Interviewer: The target is nitrogen regulation protein NR(I), with this sequence: MNTPAVRKINVVVVDDDPAMKRLLEQMLLTNFGDSLNLWAFTDPHEAQQWMDQICCDLLISDIEMPEIDGMGMLIFAKRRNAWTQVIFLTGHSSWDRVTEAIENGASDFLLKPLDKSELIKLINQELERFVRWQTALRGKRAAAT

The starting antibody Fv, numbered sequentially along its heavy chain (HC) and light chain (LC), is: VH: QVQLQESGPGLVKPSETLSLTCTVSGFSVTRSLLHWVRQAPGKGLEWLGVILTPNTKIYNTPFTSRLTISVDTSKNQFSLKLSSVTAADTAVYYCARERSGSNWHWGQGTLVTVSS VL: EIVLTQSPDFQSVTPKEKVTITCRASQSVGNNLHWYQQKPDQSPKLLIKHASTLLSGIPSRFSGSGSGTDFTLTINSLEAEDAATYYCQQSQSLPITFGQGTKLEIK

The predicted pose of the binder on its target:
């Protein structure tokens, strides 16, 4: 539960498997609904269109998707906002994609099958990071005025 | 220059925990792809696990109940603990860093013997 | 788990002759198949990555070919220093797996 001093984190979820998307959406809303704004997509094109209009602070994306894969989502997110944190959902069959993602600035990974305690741990860490980042930005603006 | 060096006891008693440290230079263990691989005498290479981030570690299935891989960012080291060892765990243990494009940089290896 | 099966397990070869080692994957690895050389008491040394890309400093007598499930390491005109054990490794999926090895000796 964050103080009113900073805005709520904007979280985008993308997974082409509708069941996985719903599972993530449910877990995030149940455990963090008061602390975040959430948008969930099965279509990465729709997610990118939304991210053009809204500042995405945290992207949770499947690493393998048709048409626009996780690397494409990572590059897109970082071009819009270099501070966007990207967590990938990964199975064991996409290792070459995991290694590339790390080197291109992925923040962390969630392993399939999804473990609730690992999700909660990572999201709490990202919320703490977001609060620190937003607090630093407010201090920087105040000093500049 | 990237360098990795394994260290730890060369002899471990059965049922005890095998502990190894990999000391690295030329890169940070933070957000590095760090593997452990072993090779029993006269045998092939066996992958044990990888650490992707401090929060994300993946172990080869036979080792999931006995293996722990961790990092110590303050010392720029990562480590392996394998519990309940038997003679079958006697091997040369390697640490390695992987960069994308399957570029592995291996340590020299350290022999660990499990014997009474 | 992707099983890599090398052939042969062992080969004794006359110097200057051509050596061919094969690696078969139990399912497709695309081009994510790599070749290592290991000499006694040494760590594995990467020779070829992504089926056919020769690493800098590796003699041009080494070459690799294949994709999907069937891969070949070729040594043209074997030298004495090529006596070693050779492993294929896949990086398509976890667990990372290695072939059982091919030991080359010089006749």
């Amino acid at each position: 539960m964050n103080t009113p001093a900073v805005r709520k984190i904007n979280v985008v979820v993308v997974d082409d498997d509708p069941a996985m998307k719903r599972l993530l959406e449910q877990m995030l809303l149940t455990n963090f609904g008061d602390s975040l704004n959430l948008w969930a997509f099965t279509d990465p094109h729709e997610a990118q269109q939304w991210m053009d209009q809204i500042c995405c602070d945290l992207l949770i994306s499947d690493i393998e998707m048709p048409e626009i894969d996780g690397m494409g989502m990572l590059i897109f997110a970082k071009r819009r906002n270099a501070w966007t944190q990207v967590i990938f959902l990964t199975g064991h069959s996409s290792w070459d994609r995991v290694t590339e993602a790390i080197e291109n600035g992925a923040s962390d990974f969630l392993l399939k099958p999804l473990d609730k305690s690992e999700l909660i741990k990572l999201i709490n860490q990202e919320l703490e990071r977001f609060v620190r980042w937003q607090t630093a930005l407010r201090g920087k603006r105040a000093a500049a005025t | 220059q990237v360098q990795l060096q394994e260290s730890g006891p060369g002899l471990v008693k059965p049922s005890e925990t095998l502990s190894l440290t990999c000391t690295v230079s030329g890169f940070s263990v933070t957000r590095s792809l760090l593997h452990w691989v072993r090779q029993a005498p006269g045998k092939g290479l066996e992958w044990l696990g990888v650490i992707l981030t401090p929060n994300t570690k993946i172990y080869n299935t036979p080792f999931t109940s006995r293996l722990t891989i961790s990092v110590d960012t303050s010392k720029n080291q990562f480590s392996l603990k394998l519990s309940s060892v038997t003679a079958a765990d006697t091997a040369v243990y390697y640490c390695a860093r992987e960069r994308s494009g399957s570029n592995w940089h291996w340590g020299q290896g350290t022999l660990v013997t499990v014997s009474s | 788990e992707i099983v890599l099966t090398q052939s042969p397990d062992f080969q004794s070869v006359t110097p200057k002759e051509k050596v061919t080692i094969t690696c078969r994957a139990s399912q497709s690895v695309g081009n994510n198949l790599h070749w290592y050389q290991q000499k006694p008491d040494q760590s594995p040394k990467l020779l070829i990555k992504h089926a056919s890309t020769l690493l800098s400093g590796i003699p041009s007598r080494f070459s690799g070919s294949g994709s999907g499930t069937d891969f070949t390491l070729t040594i043209n005109s074997l030298e004495a220093e090529d006596a070693a054990t050779y492993y294929c490794q896949q990086s398509q999926s976890l667990p990372i797996t290695f072939g059982q090895g091919t030991k080359l000796e010089i006749k």

Designer: Every structure and every change in binding here is a prediction, not a measurement.

Interviewer: Does binding survive HC E98->Y with LC Q92->M intact?

Designer: No, it is predicted to weaken sharply. HC E98 originally hydrogen-bonds to target W95, and LC Q92 to the backbone of target S93. The mutant has no reliable placement, so I can only infer that losing these polar side chains hurts.

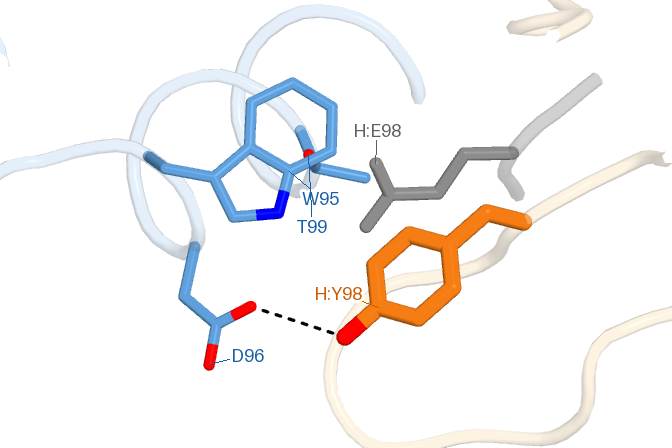
HC E98->Y, with the old side chain gray, the new one orange, and target W95, D96 and T99 blue. These views use one predicted model apiece and draw its polar contacts as dashes; some don't hold up in repeat predictions, and the text doesn't count them.

Interviewer: Which direction does affinity move with HC R31->N and HC S100->A?

Designer: Predicted affinity stays about level. HC N31 gives up arginine's hydrogen bond to the target A106 backbone. HC A100 loses serine's side-chain bond to target E103 but keeps the backbone one, suggesting that the hydroxyl is dispensable.

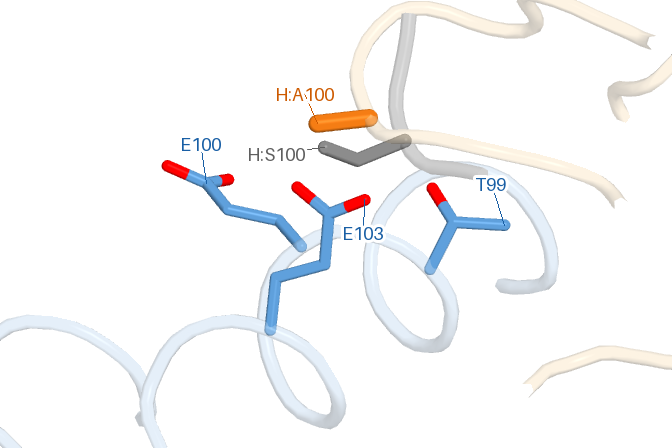
HC S100->A beside target T99, E100 and E103.

Interviewer: What is the expected outcome of HC L33->N, V50->I and L52->F?

Designer: Probably much diminished binding. All three original residues pack against target W95, and this design cannot be docked confidently. A polar asparagine and bulkier neighbors may spoil a fitted hydrophobic pocket.

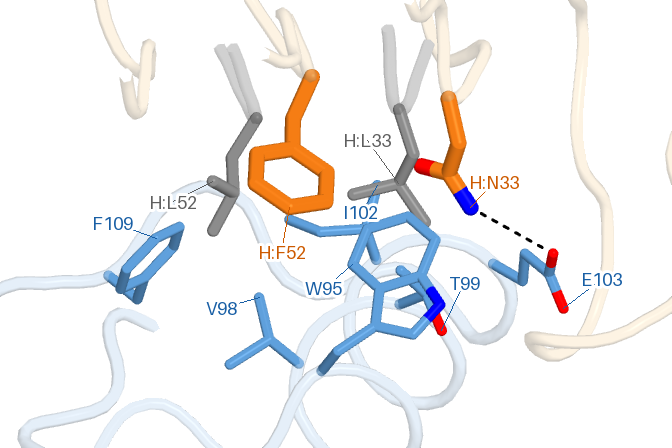
HC L52->F and L33->N near target W95, I102 and F109.

Interviewer: Tell me whether the design with HC P54->R, HC S100->A and LC Q92->K gains or loses affinity.

Designer: It gains predicted affinity and replaces the start as the reference. LC K92 keeps glutamine's bonds to the backbone of target S93 and W95, and adds salt bridges to target E64 and D96. HC position 54 has no steady contact before or after, and HC A100 still holds target E103. Charge pairing is the likeliest reason, though the lysine is not tested alone.

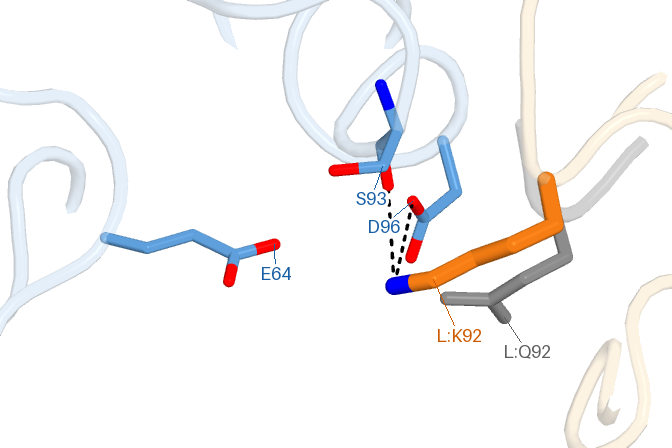
LC Q92->K with target E64, S93 and D96.

Interviewer: Does binding hold up under LC K92->S and L94->G?

Designer: No, modelled binding weakens. Serine loses the salt bridges, and glycine loses leucine's packing against target H92 and W95. Target W95 also changes partners, leaving HC H35, L52 and E98 for HC W47 and I58, which suggests a shifted fit.

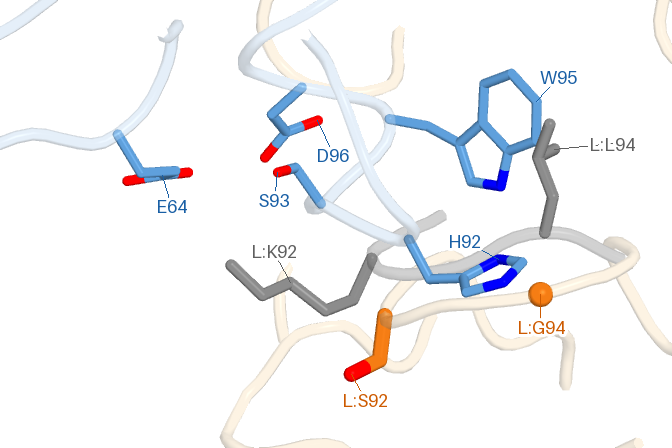
LC K92->S and L94->G with target E64, H92, W95 and D96.

Interviewer: Which way does affinity go with HC R31->F and LC S93->I?

Designer: Downward, by prediction. HC F31 cannot make arginine's bond to the target A106 backbone. LC I93 packs against target S93, which serine only grazes, but LC N32 and I96 lose their packing on target D96 and W95, respectively. Those losses may outweigh the gain.

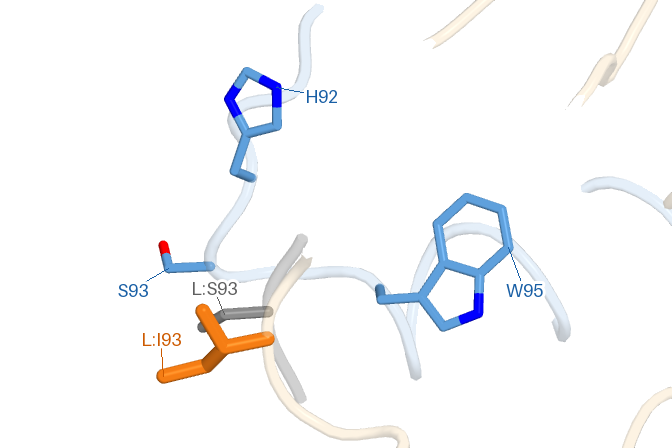
LC S93->I beside target H92, S93 and W95.

Interviewer: What should we expect from LC S91->V and K92->Y?

Designer: Probably diminished binding. LC position 91 only brushes the target either way. LC Y92 keeps the backbone bond to target W95 and rests against target S93, but forfeits the salt bridges, again suggesting that positive charge matters here.

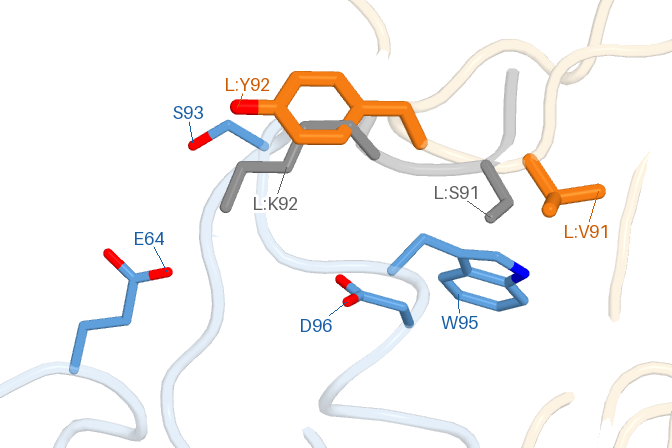
LC K92->Y and S91->V near target E64, S93, W95 and D96.

Interviewer: Does the design with HC E98->S and LC I96->R gain or lose affinity?

Designer: It loses a great deal of predicted affinity. In the reference, HC E98 hydrogen-bonds to target W95 and LC I96 lies against it. No trustworthy complex emerges for the mutant; plausibly serine is too short for that bond, and arginine too long and polar for the pocket.

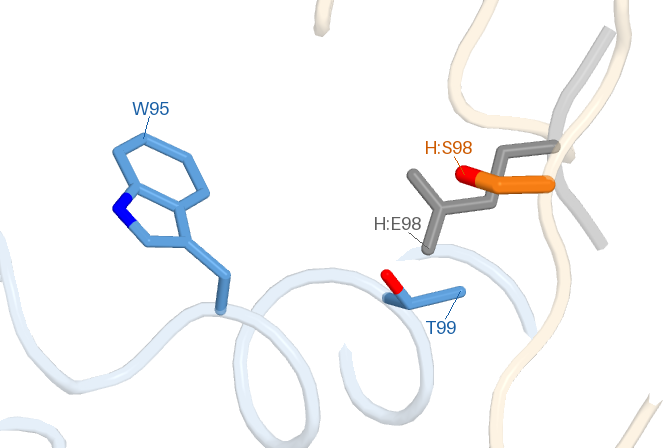
HC E98->S with target W95 and T99.

Interviewer: Does binding survive HC L33->H and LC L94->Y?

Designer: No, it is computed to weaken greatly. Both leucines touch target W95, with HC L33 also reaching target T99 and I102. The new arrangement is uncertain, but rigid, more polar rings may fit poorly there.

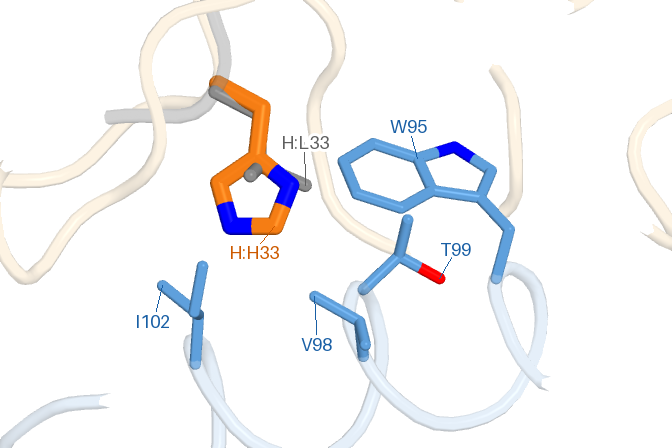
HC L33->H, laid onto the earlier design's pose, with target W95, V98, T99 and I102.

Interviewer: Where does affinity move with HC S102->G and LC N31->S?

Designer: Upward in the prediction, making this the reference. Neither position steadily contacts the target, before or after. HC A100 gains packing against target T99, and LC K92 against target D96, so the benefit may come indirectly from the loops settling differently.

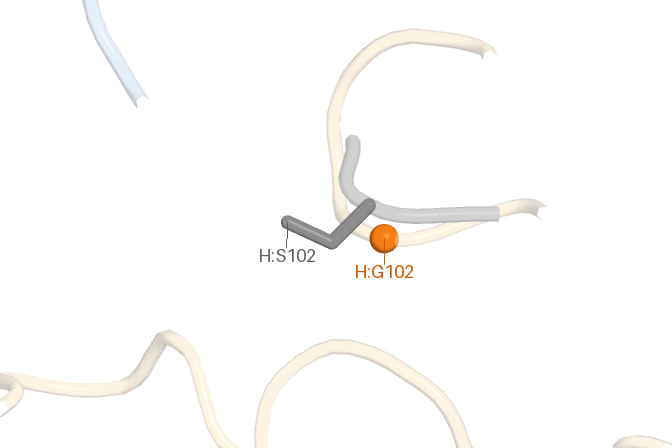
HC S102->G, with no target residue close enough to draw.

Interviewer: What is the expected outcome of LC S93->E and L94->D?

Designer: Probably far weaker binding. LC S93 only skims the target, whereas LC L94 packs against target H92 and W95. The mutant yields no dependable structure, but it removes a hydrophobic side chain and adds negative charges that target D96 may repel.

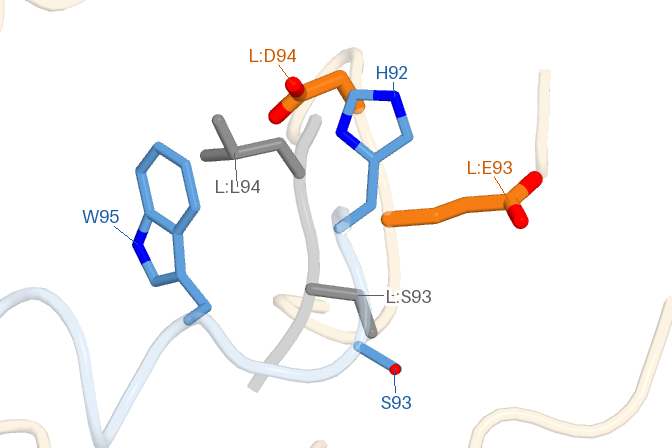
LC L94->D and S93->E near target H92, S93 and W95.

Interviewer: Tell me whether HC N103->T with LC K92->N gains or loses affinity.

Designer: It loses predicted affinity. HC position 103 makes no steady contact in either form. LC N92 keeps only the backbone bond to target W95, losing the salt bridge to target D96 and the bond to target S93. That fits the other designs that replace this lysine.

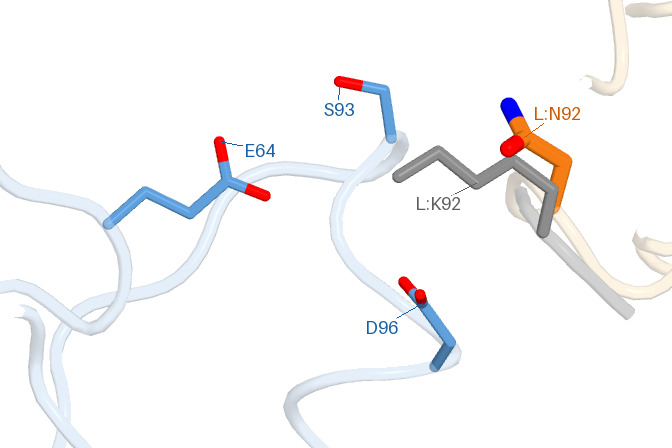
LC K92->N with target E64, S93 and D96.

Interviewer: Does binding come through HC V50->I and LC S91->K intact?

Designer: No, modelled binding falls steeply. The mutated positions' own contacts hardly change and don't explain it. However, target W95 loses its packing with HC L33 and H35 and its bond to HC E98, while gaining HC I58. Added bulk or charge may displace the tryptophan.

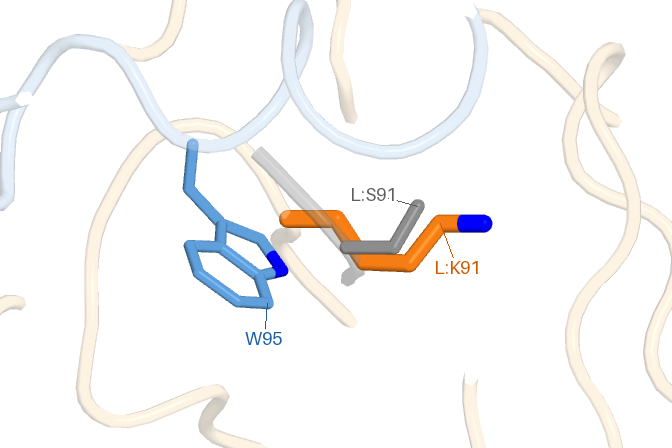
LC S91->K beside target W95.

Interviewer: Which direction does affinity take with HC S32->Q and K57->P?

Designer: Upward, as computed, and this becomes the reference. Neither position has steady target contact, old or new. HC R31 gains bonds to the backbone of target I102 and A106, while HC L33, H35 and L52 lose some packing. Proline may stiffen its loop, but the contacts don't settle the cause.

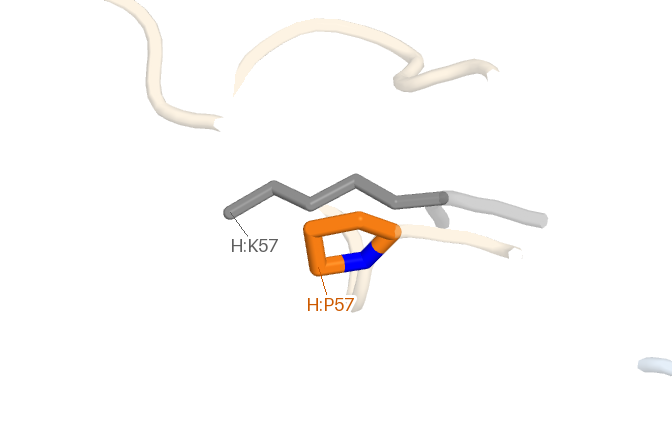
HC K57->P, with no target residue near enough to show.

Interviewer: Which design is best overall?

Designer: That one, predicted to bind far better than the start. It carries HC S32->Q, P54->R, K57->P, S100->A and S102->G, plus LC N31->S and Q92->K: VH: QVQLQESGPGLVKPSETLSLTCTVSGFSVTRQLLHWVRQAPGKGLEWLGVILTRNTPIYNTPFTSRLTISVDTSKNQFSLKLSSVTAADTAVYYCARERAGGNWHWGQGTLVTVSS VL: EIVLTQSPDFQSVTPKEKVTITCRASQSVGSNLHWYQQKPDQSPKLLIKHASTLLSGIPSRFSGSGSGTDFTLTINSLEAEDAATYYCQQSKSLPITFGQGTKLEIK

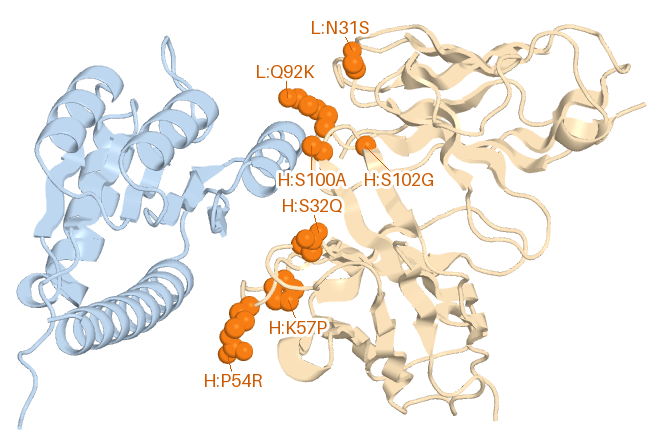
The final complex, with the target pale blue, the binder pale orange and side chains differing from the start as orange spheres.

Interviewer: What does this target want from a binder?

Designer: The predictions favor an aliphatic pocket for target W95, formed by HC L33, HC V50 and LC L94, with HC E98 accepting a hydrogen bond from the ring. Hydrophobic HC L52 and I58 cover target F109. Around that core, they favor positive side chains: LC K92 against target D96, HC R99 against target E103, and HC R31 along the target backbone. Polar HC N55, HC T56 and LC N32 bond to target D108, E118 and D96, respectively, while alanine suffices at HC position 100.

They disfavor crowding the tryptophan pocket or adding polarity to it, replacing HC E98 or LC K92, and putting acids at LC positions 93 and 94. Loop mutations outside the contact surface can help. Since every design combines mutations, each position's share remains an inference.